# Fitting a minibinder to a DUF6265 protein

A binder that covers a mixed surface must bury greasy side chains without stranding the charged and polar groups between them. The target here, a DUF6265 domain-containing protein from Mucilaginibacter, posed that problem: its site spanned strands and loops in which aromatic and aliphatic residues lay among acids, amides and lysines.

Target sequence: MKKYLPVLTIILCSFITADNFATLHQLVGGTWKMKKKDGYTCEKWVKVNGNELKSTAFNIKGKDTSVYESVSLTNKNGVIAYTVTGAGNSQPVAFKLTTVNNNQFIFSNPAHDFPQQVVYQFINPDSIHAWVDGKYNGKVEKIDFYYKRTK

Starting minibinder, 69 residues: DFLSDLKKALESALKGENLTKKEKKLIKKTIKKIDKASEDEADDIQKYIMKNFSLGLQWIIRRLMVFLN

In silico complex, binder last:
């Protein structure tokens, strides 16, 4: 009786943790693209291994492509982290997954000066509403991206 | 070019209401450096920003560069 109850508890905890990182694999495949005034801004995610995804964010302007960010998305012992490095050797900044509401994944770093949140909301298999937000010098700021998956 | 795009982003940031007086002064100084720089000095400008701008301000400028271009 007792030795079967602990096994069930462990299985339930493992299932919950695996679902969150497994669900984030939806980022992988094709290129996420948003039209802007003079071209597109894009994200492309690839699988590194079962516990890491990586992305690059880049602009397309005519024939020119320029990378402006990279992200490492990791699962380390159930702690899921979104670690951003800006182009030009900026210091990496990590945001921990703190909240999952259905299709919305909220990565938080309350100690960061801006942003304090990175959010990915999966609208459907080919559409994401992503944003960064927080307070900077006492003012609320939010920057939205409306991505569609392309080949 | 990179310095032209960066200057546009810095000028746009000056119009915002979320910067301190010190940060506005720093941005204006950086714009002056860009105005005197050739394109082969872009790395020096980038190093100046990484050394002197907060990470949050660097995030804001990088995002402005995305949306203004």
């Amino acid at each position: 009786m007792k030795k079967y109850l602990p096994v069930l508890t462990i299985i339930l905890c493992s299932f919950i943790t695996a679902d969150n990182f497994a669900t984030l694999h939806q980022l992988v495949g094709g290129t996420w693209k948003m039209k802007k005034k003079d071209g597109y801004t894009c994200e492309k995610w690839v699988k590194v291994n079962g516990n890491e995804l990586k992305s690059t964010a880049f602009n397309i302007k005519g024939k020119d492509t320029s990378v402006y960010e990279s992200v490492s998305l990791t699962n380390k012992n159930g702690v899921i982290a979104y670690t951003v490095t800006g182009a030009g050797n900026s210091q990496p900044v990590a945001f921990k997954l703190t909240t999952v509401n259905n299709n919305q994944f909220i990565f938080s770093n309350p100690a960061h000066d801006f942003p304090q949140q990175v959010v990915y909301q999966f609208i459907n298999p080919d559409s994401i509403h992503a944003w960064v937000d927080g307070k900077y010098n006492g003012k609320v700021e939010k920057i939205d991206f409306y991505y569609k998956r392309t080949k | 070019d990179f310095l032209s795009d960066l200057k546009k982003a810095l000028e746009s940031a000056l119009k915002g209401e979320n910067l301190t007086k010190k940060e506005k002064k720093l941005i204006k100084k950086t714009i002056k450096k860009i105005d005197k720089a050739s394109e082969d000095e872009a790395d020096d400008i980038q190093k100046y920003i990484m050394k002197n701008f907060s990470l949050g301000l660097q995030w804001i400028i990088r995002r402005l560069m995305v949306f203004l271009n």

Every structure and outcome below was computed, and none rests on a binding measurement. The starting binder met the target mainly through helix 4, with further contacts from helix 2 and the loop before it. Each variant was made from, and compared with, the best design so far, called the template. Substitutions always refer to the binder.

## Helix 2, the preceding loop and the face of helix 4

The first variant combined E23→R and F67→M. Binder E23, in helix 2, had hydrogen-bonded to target Y136 and N137, while F67, in helix 4, had rested against target M34, I143 and F145. The pair was predicted to make the design bind far worse. No reliable placement on the target emerged, so neither substitution could be singled out.

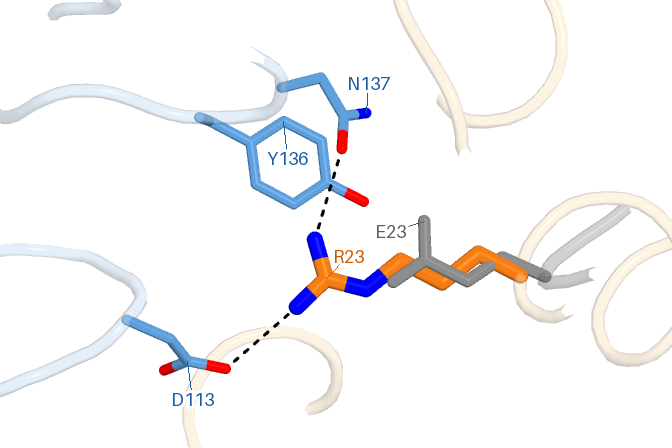
E23→R is shown near target D113, Y136 and N137, with the old side chain gray, the new one orange and target residues blue. Only one of the repeated predictions is pictured each time, with dashes for its possible hydrogen bonds; the text goes by what most predictions agree on, which may be fewer bonds.

Consider next R63→L, in helix 4. The arginine had formed a salt bridge with target E69 and lain against target I143 and F145. The substitution helped predicted binding and entered the template. Leucine kept the I143 contact; elsewhere, binder W59 reached target V93, and binder E17 lost its salt bridge to target K139. Burying a charge costs energy, so a compact nonpolar side chain probably suited this greasy spot well enough to outweigh the lost ion pairs.

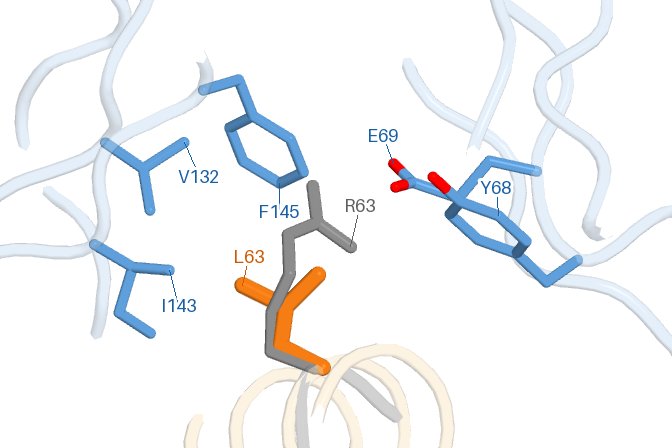
R63→L is shown with target Y68, E69, V132, I143 and F145.

E23→Q and I60→Q altered two neighbors of target Y136: the glutamate that hydrogen-bonded to it, and a helix 4 isoleucine that leaned on it and on target F114. The computed verdict was strongly destabilizing for binding. The variant had no dependable bound arrangement. A polar amide may have been a poor replacement for isoleucine against aromatic rings, although this variant did not separate the substitutions.

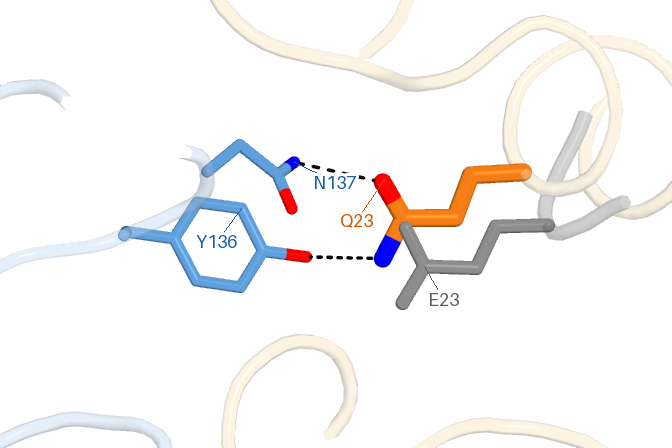
E23→Q is shown beside target Y136 and N137.

E23→Q then appeared with E17→R, which replaced a loop residue lying against target K139. With these made, predicted binding stayed about level, and the template was kept. Binder R17 formed a salt bridge with target E141, and Q23 retained hydrogen bonds to target Y136 and N137, though binder N18 and S54 lost contacts with Y136. Glutamine was thus tolerable at position 23 in this setting, which pointed toward I60→Q as the previous variant's likelier problem.

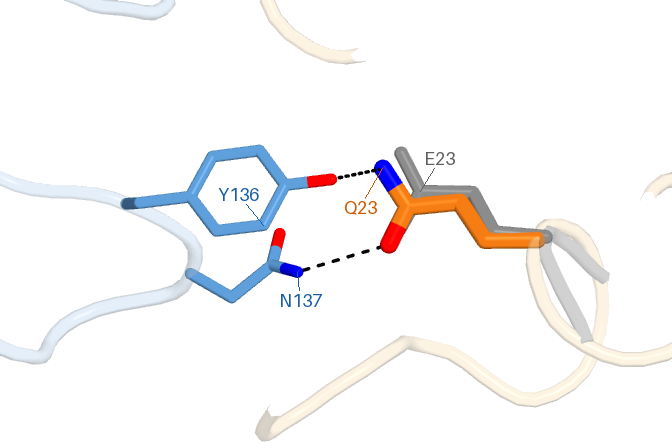
Target Y136 and N137 are drawn around E23→Q.

M65→F changed a helix 4 residue that had no lasting contact with the target. The predicted consequence was greatly weakened binding. The phenylalanine only grazed target N59, and binder W59 lost its contact with target V93. The rigid ring may have disturbed the seating of the helix, but these small changes did not explain so large a loss.

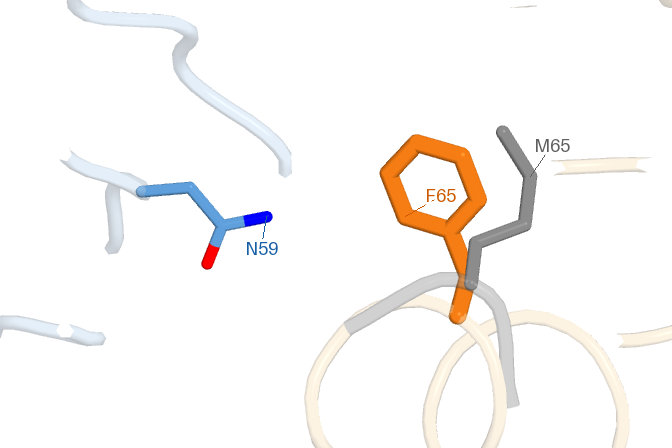
M65→F is shown near target N59.

The next variant carried E17→F and V66→M. Binder E17 had touched target K139; V66 had sat against target T41 and Y68, its backbone hydrogen-bonded to target K36. Together the substitutions made the modelled design bind better, and both joined L63 in the template.

Binder F17 lay against target F114, E141 and I143. M66 kept the backbone bond and touched target Y68, E69 and F145, while binder L63 gained target V132 and F145. Broader nonpolar coverage was a plausible cause, though the credit could not be divided.

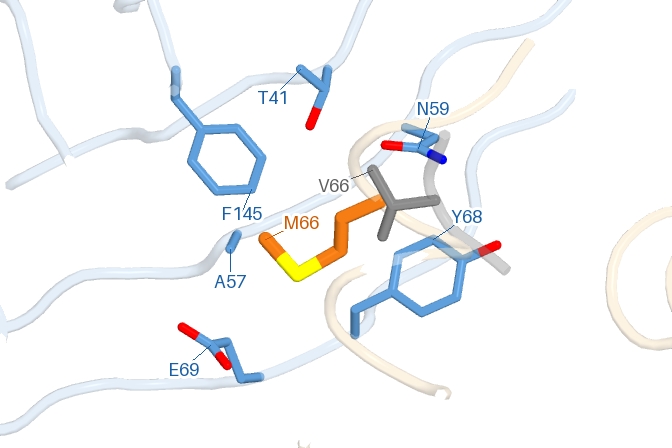
V66→M is shown among target T41, A57, N59, Y68, E69 and F145.

## Charged side chains near target Y136 and E69

Now take E23→R alone, replacing the glutamate that had hydrogen-bonded to target Y136 and N137. It hurt predicted binding severely, and no trustworthy complex was obtained. Glutamate and glutamine can both accept hydrogen bonds, whereas the longer, positive arginine side chain donates them. The target loop therefore seemed to need an acceptor of suitable reach, and this substitution might have been enough to sink the first variant.

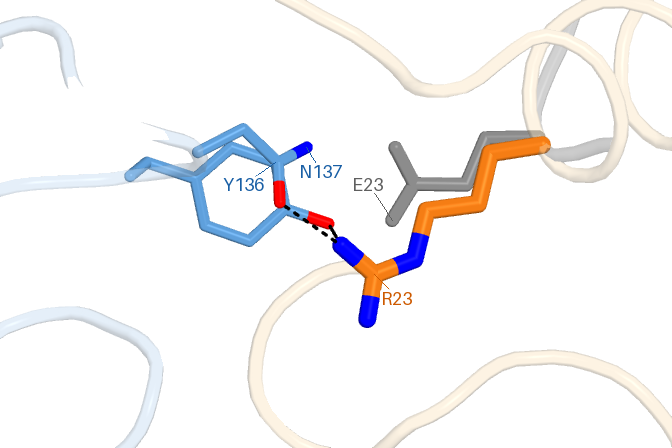
E23→R is shown beside target Y136 and N137.

L57→I and R62→E both fell in helix 4. Binder L57 had only brushed target Y136, while R62 had paired with target E69 and rested on target Y68 and G86. The prediction judged the pair highly destabilizing for binding. I57 made fuller contact with target Y136, but E62 put a negative charge close to target E69, and binder M65 and M66 lost contacts. Repulsion in place of a salt bridge was the likeliest reason, although the branched isoleucine could have contributed.

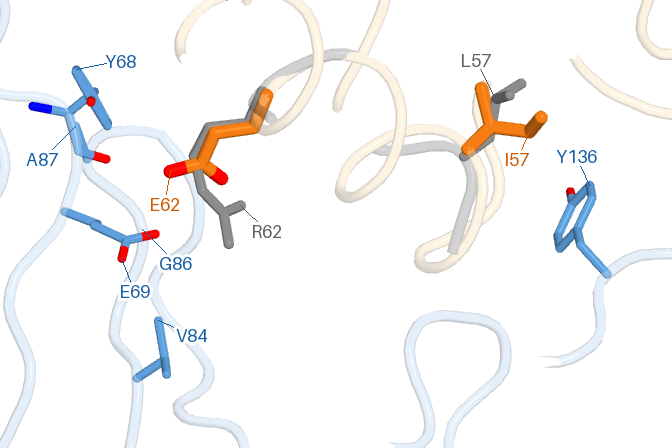
R62→E and L57→I are shown with target Y68, E69, V84, G86, A87 and Y136.

## The binder's loops and the flanks of helix 4

F17→Y added a hydroxyl to the ring that had contacted target F114, E141 and I143. When it was made, expected binding stayed roughly put, and the template retained phenylalanine. Tyrosine kept only the E141 contact, suggesting that the other contacts of binder F17 were not decisive.

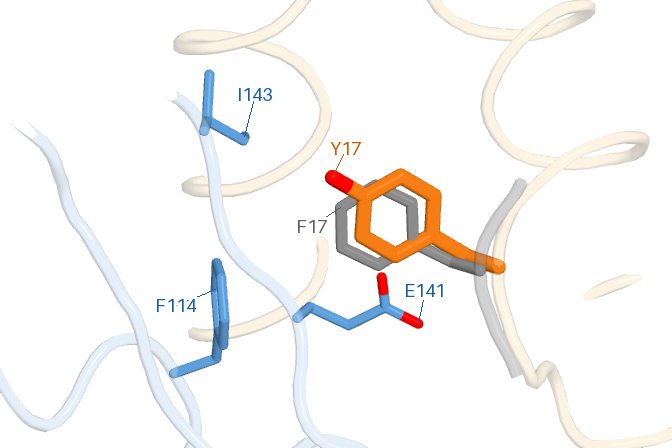
F17→Y is shown with target F114, E141 and I143.

S54→H came with M66→L. Binder S54, just before helix 4, had lightly touched target D113 and Y136, and M66 had lain against target Y68, E69 and F145. The result was much weaker predicted binding. H54 hydrogen-bonded to target D113 and Y136, while L66 gained target T41 and A57 but left F145. Binder F17, L19 and L63 also lost contacts. The new side chains may have shifted the whole binder, but with gains as well as losses, the contacts gave no clear explanation.

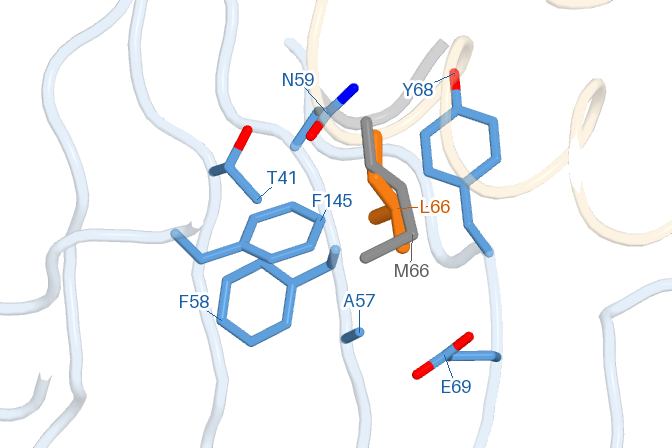
M66→L is shown among target T41, A57, F58, N59, Y68, E69 and F145.

Another variant joined L19→H to W59→V. Binder L19 had leaned on target Y136. W59, in helix 4, had nestled among target V84, V93, F95, H112 and P115 and hydrogen-bonded to H112. These substitutions made the design bind far worse in the prediction. H19 still touched target Y136 and added a hydrogen bond to it, but V59 reached only target P115. Valine cannot fill the space of an indole ring, so the vacated pocket probably accounted for much of the loss, though it was not tested alone.

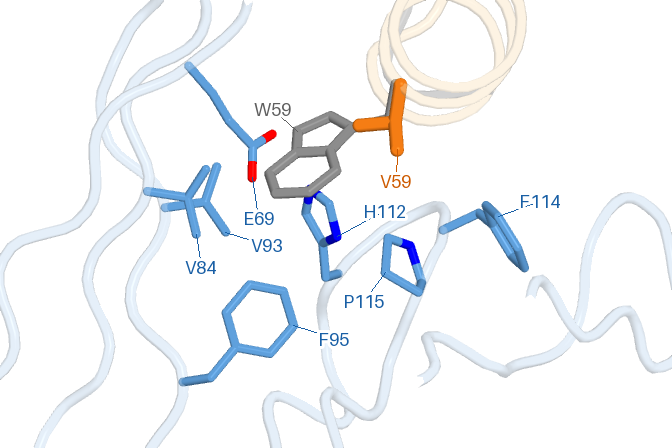
W59→V is shown with target E69, V84, V93, F95, H112, F114 and P115.

## Around target D113 and N137

Turn to L55→A, at the start of helix 4, where leucine had made only glancing contact with target D113. It scarcely changed predicted binding and was not carried forward. Alanine made the same faint contact, so the rest of the leucine apparently contributed little.

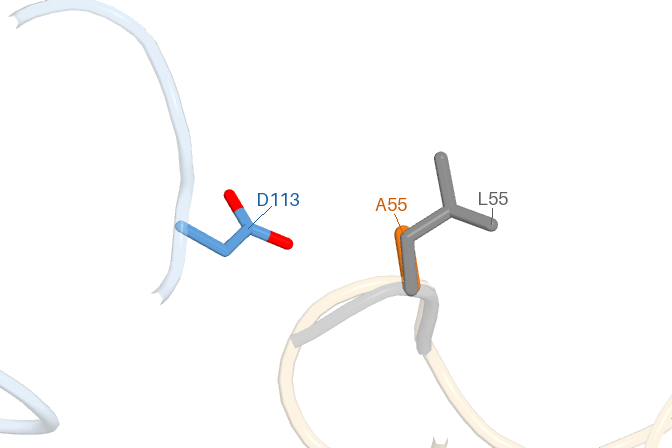
L55→A is shown near target D113.

L55→F, at that same position, was paired with E23→Q, at the hydrogen-bonding partner of target Y136 and N137. The modelled verdict was sharply destabilizing for binding. No convincing bound structure remained to inspect. The earlier tolerance of glutamine cast suspicion on the bulky ring, but the template had since changed, and Q23 may also have left the interface less able to absorb a second disturbance.

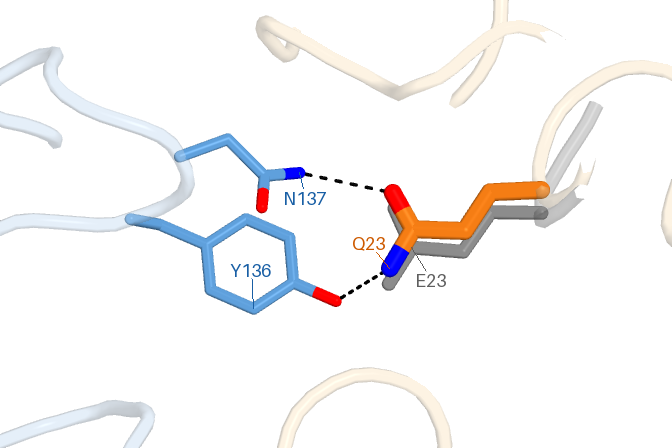
E23→Q is drawn with target Y136 and N137.

T20→L changed a loop threonine that had just skimmed target N137. With leucine there, computed binding held about steady, and the template kept threonine. L20 sat more fully against N137, but a hydrocarbon against a polar amide presumably offered little reward.

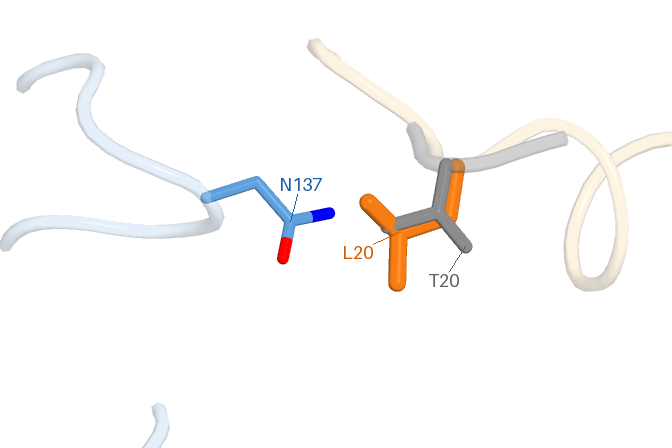
T20→L is shown beside target N137.

## The two ends of helix 4

E11→K and F67→K introduced two lysines. Binder E11, in helix 1, had no persistent target contact, and F67 had rested on target I143 and F145. The consequence was strengthened predicted binding, and both entered the template.

K67 stayed against target F145 and hydrogen-bonded to the backbone of target D144, while K11 made no regular contact. Binder W59 gained target F114 as F17 lost it, and binder M66 gained target T41. Lysine's hydrocarbon stem and polar tip may have suited a spot offering both a ring and a backbone carbonyl. A longer-range charge effect from K11 could not be excluded.

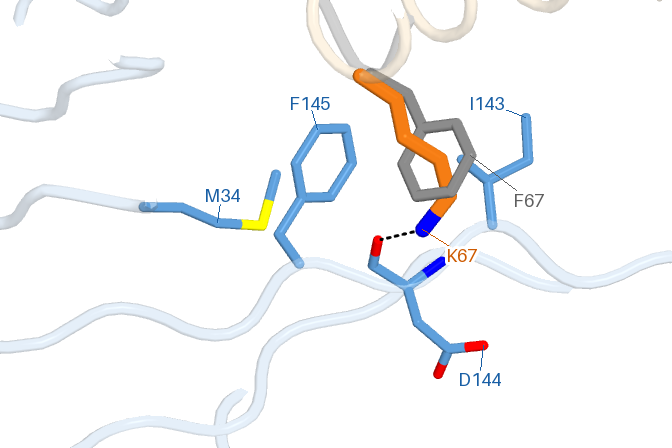
F67→K is shown with target M34, I143, D144 and F145.

L55→D and G56→S changed adjacent residues near target D113, which the leucine had brushed and the glycine had hydrogen-bonded through its backbone. The design was predicted to bind much as before, and the template stood. D55 hydrogen-bonded to target H112. S56 bonded to target D113 and the F114 backbone and touched target Y136, while binder W59 lost F114. The new hydrogen bonds may only have repaid the cost of removing water from these polar groups.

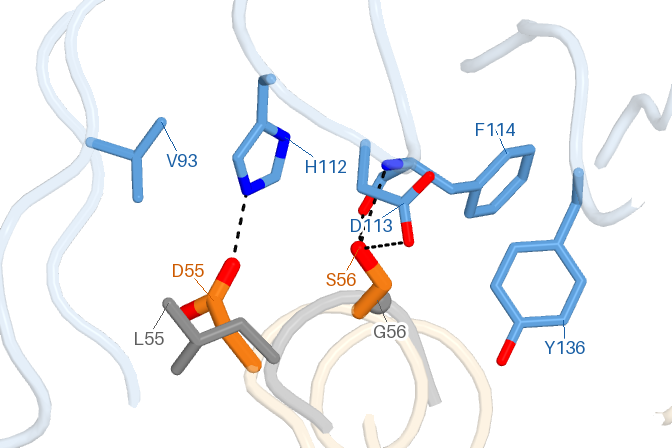
G56→S and L55→D are shown with target V93, H112, D113, F114 and Y136.

## The interface as a whole

The best design carried E11→K, E17→F, R63→L, V66→M and F67→K. It was predicted to bind far better than the starting design, and its interface was modelled with confidence.

Its sequence: DFLSDLKKALKSALKGFNLTKKEKKLIKKTIKKIDKASEDEADDIQKYIMKNFSLGLQWIIRLLMMKLN

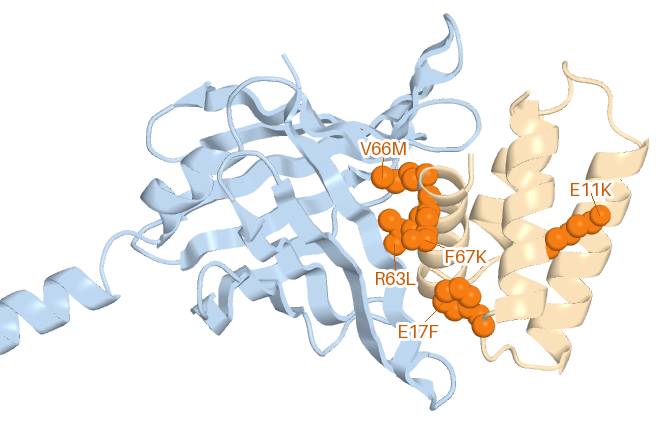
The whole final complex is shown with the target pale blue, the binder pale orange and side chains that differ from the start as orange spheres.

The predictions favored a largely nonpolar face on binder helix 4: a large aromatic at 59 for the pocket around target F95 and P115, a hydrophobic residue at 60 against target F114 and Y136, and leucine at 63 against target V132, I143 and F145. Methionine at 66, lysine at 67 and an aromatic at 17 were also favored, although each arrived with a second substitution.

Around that face, the predictions favored a hydrogen-bond acceptor at binder position 23, most safely glutamate, for target Y136 and N137, and a positive residue at 62 opposite target E69. Added contacts at binder positions 20, 55 and 56 brought no clear benefit. The predictions argued directly against arginine at 23 and phenylalanine at 65. Less certainly, from paired substitutions, they argued against a small residue at 59, a polar one at 60, an acid at 62, phenylalanine at 55, and histidine at 54 together with leucine at 66.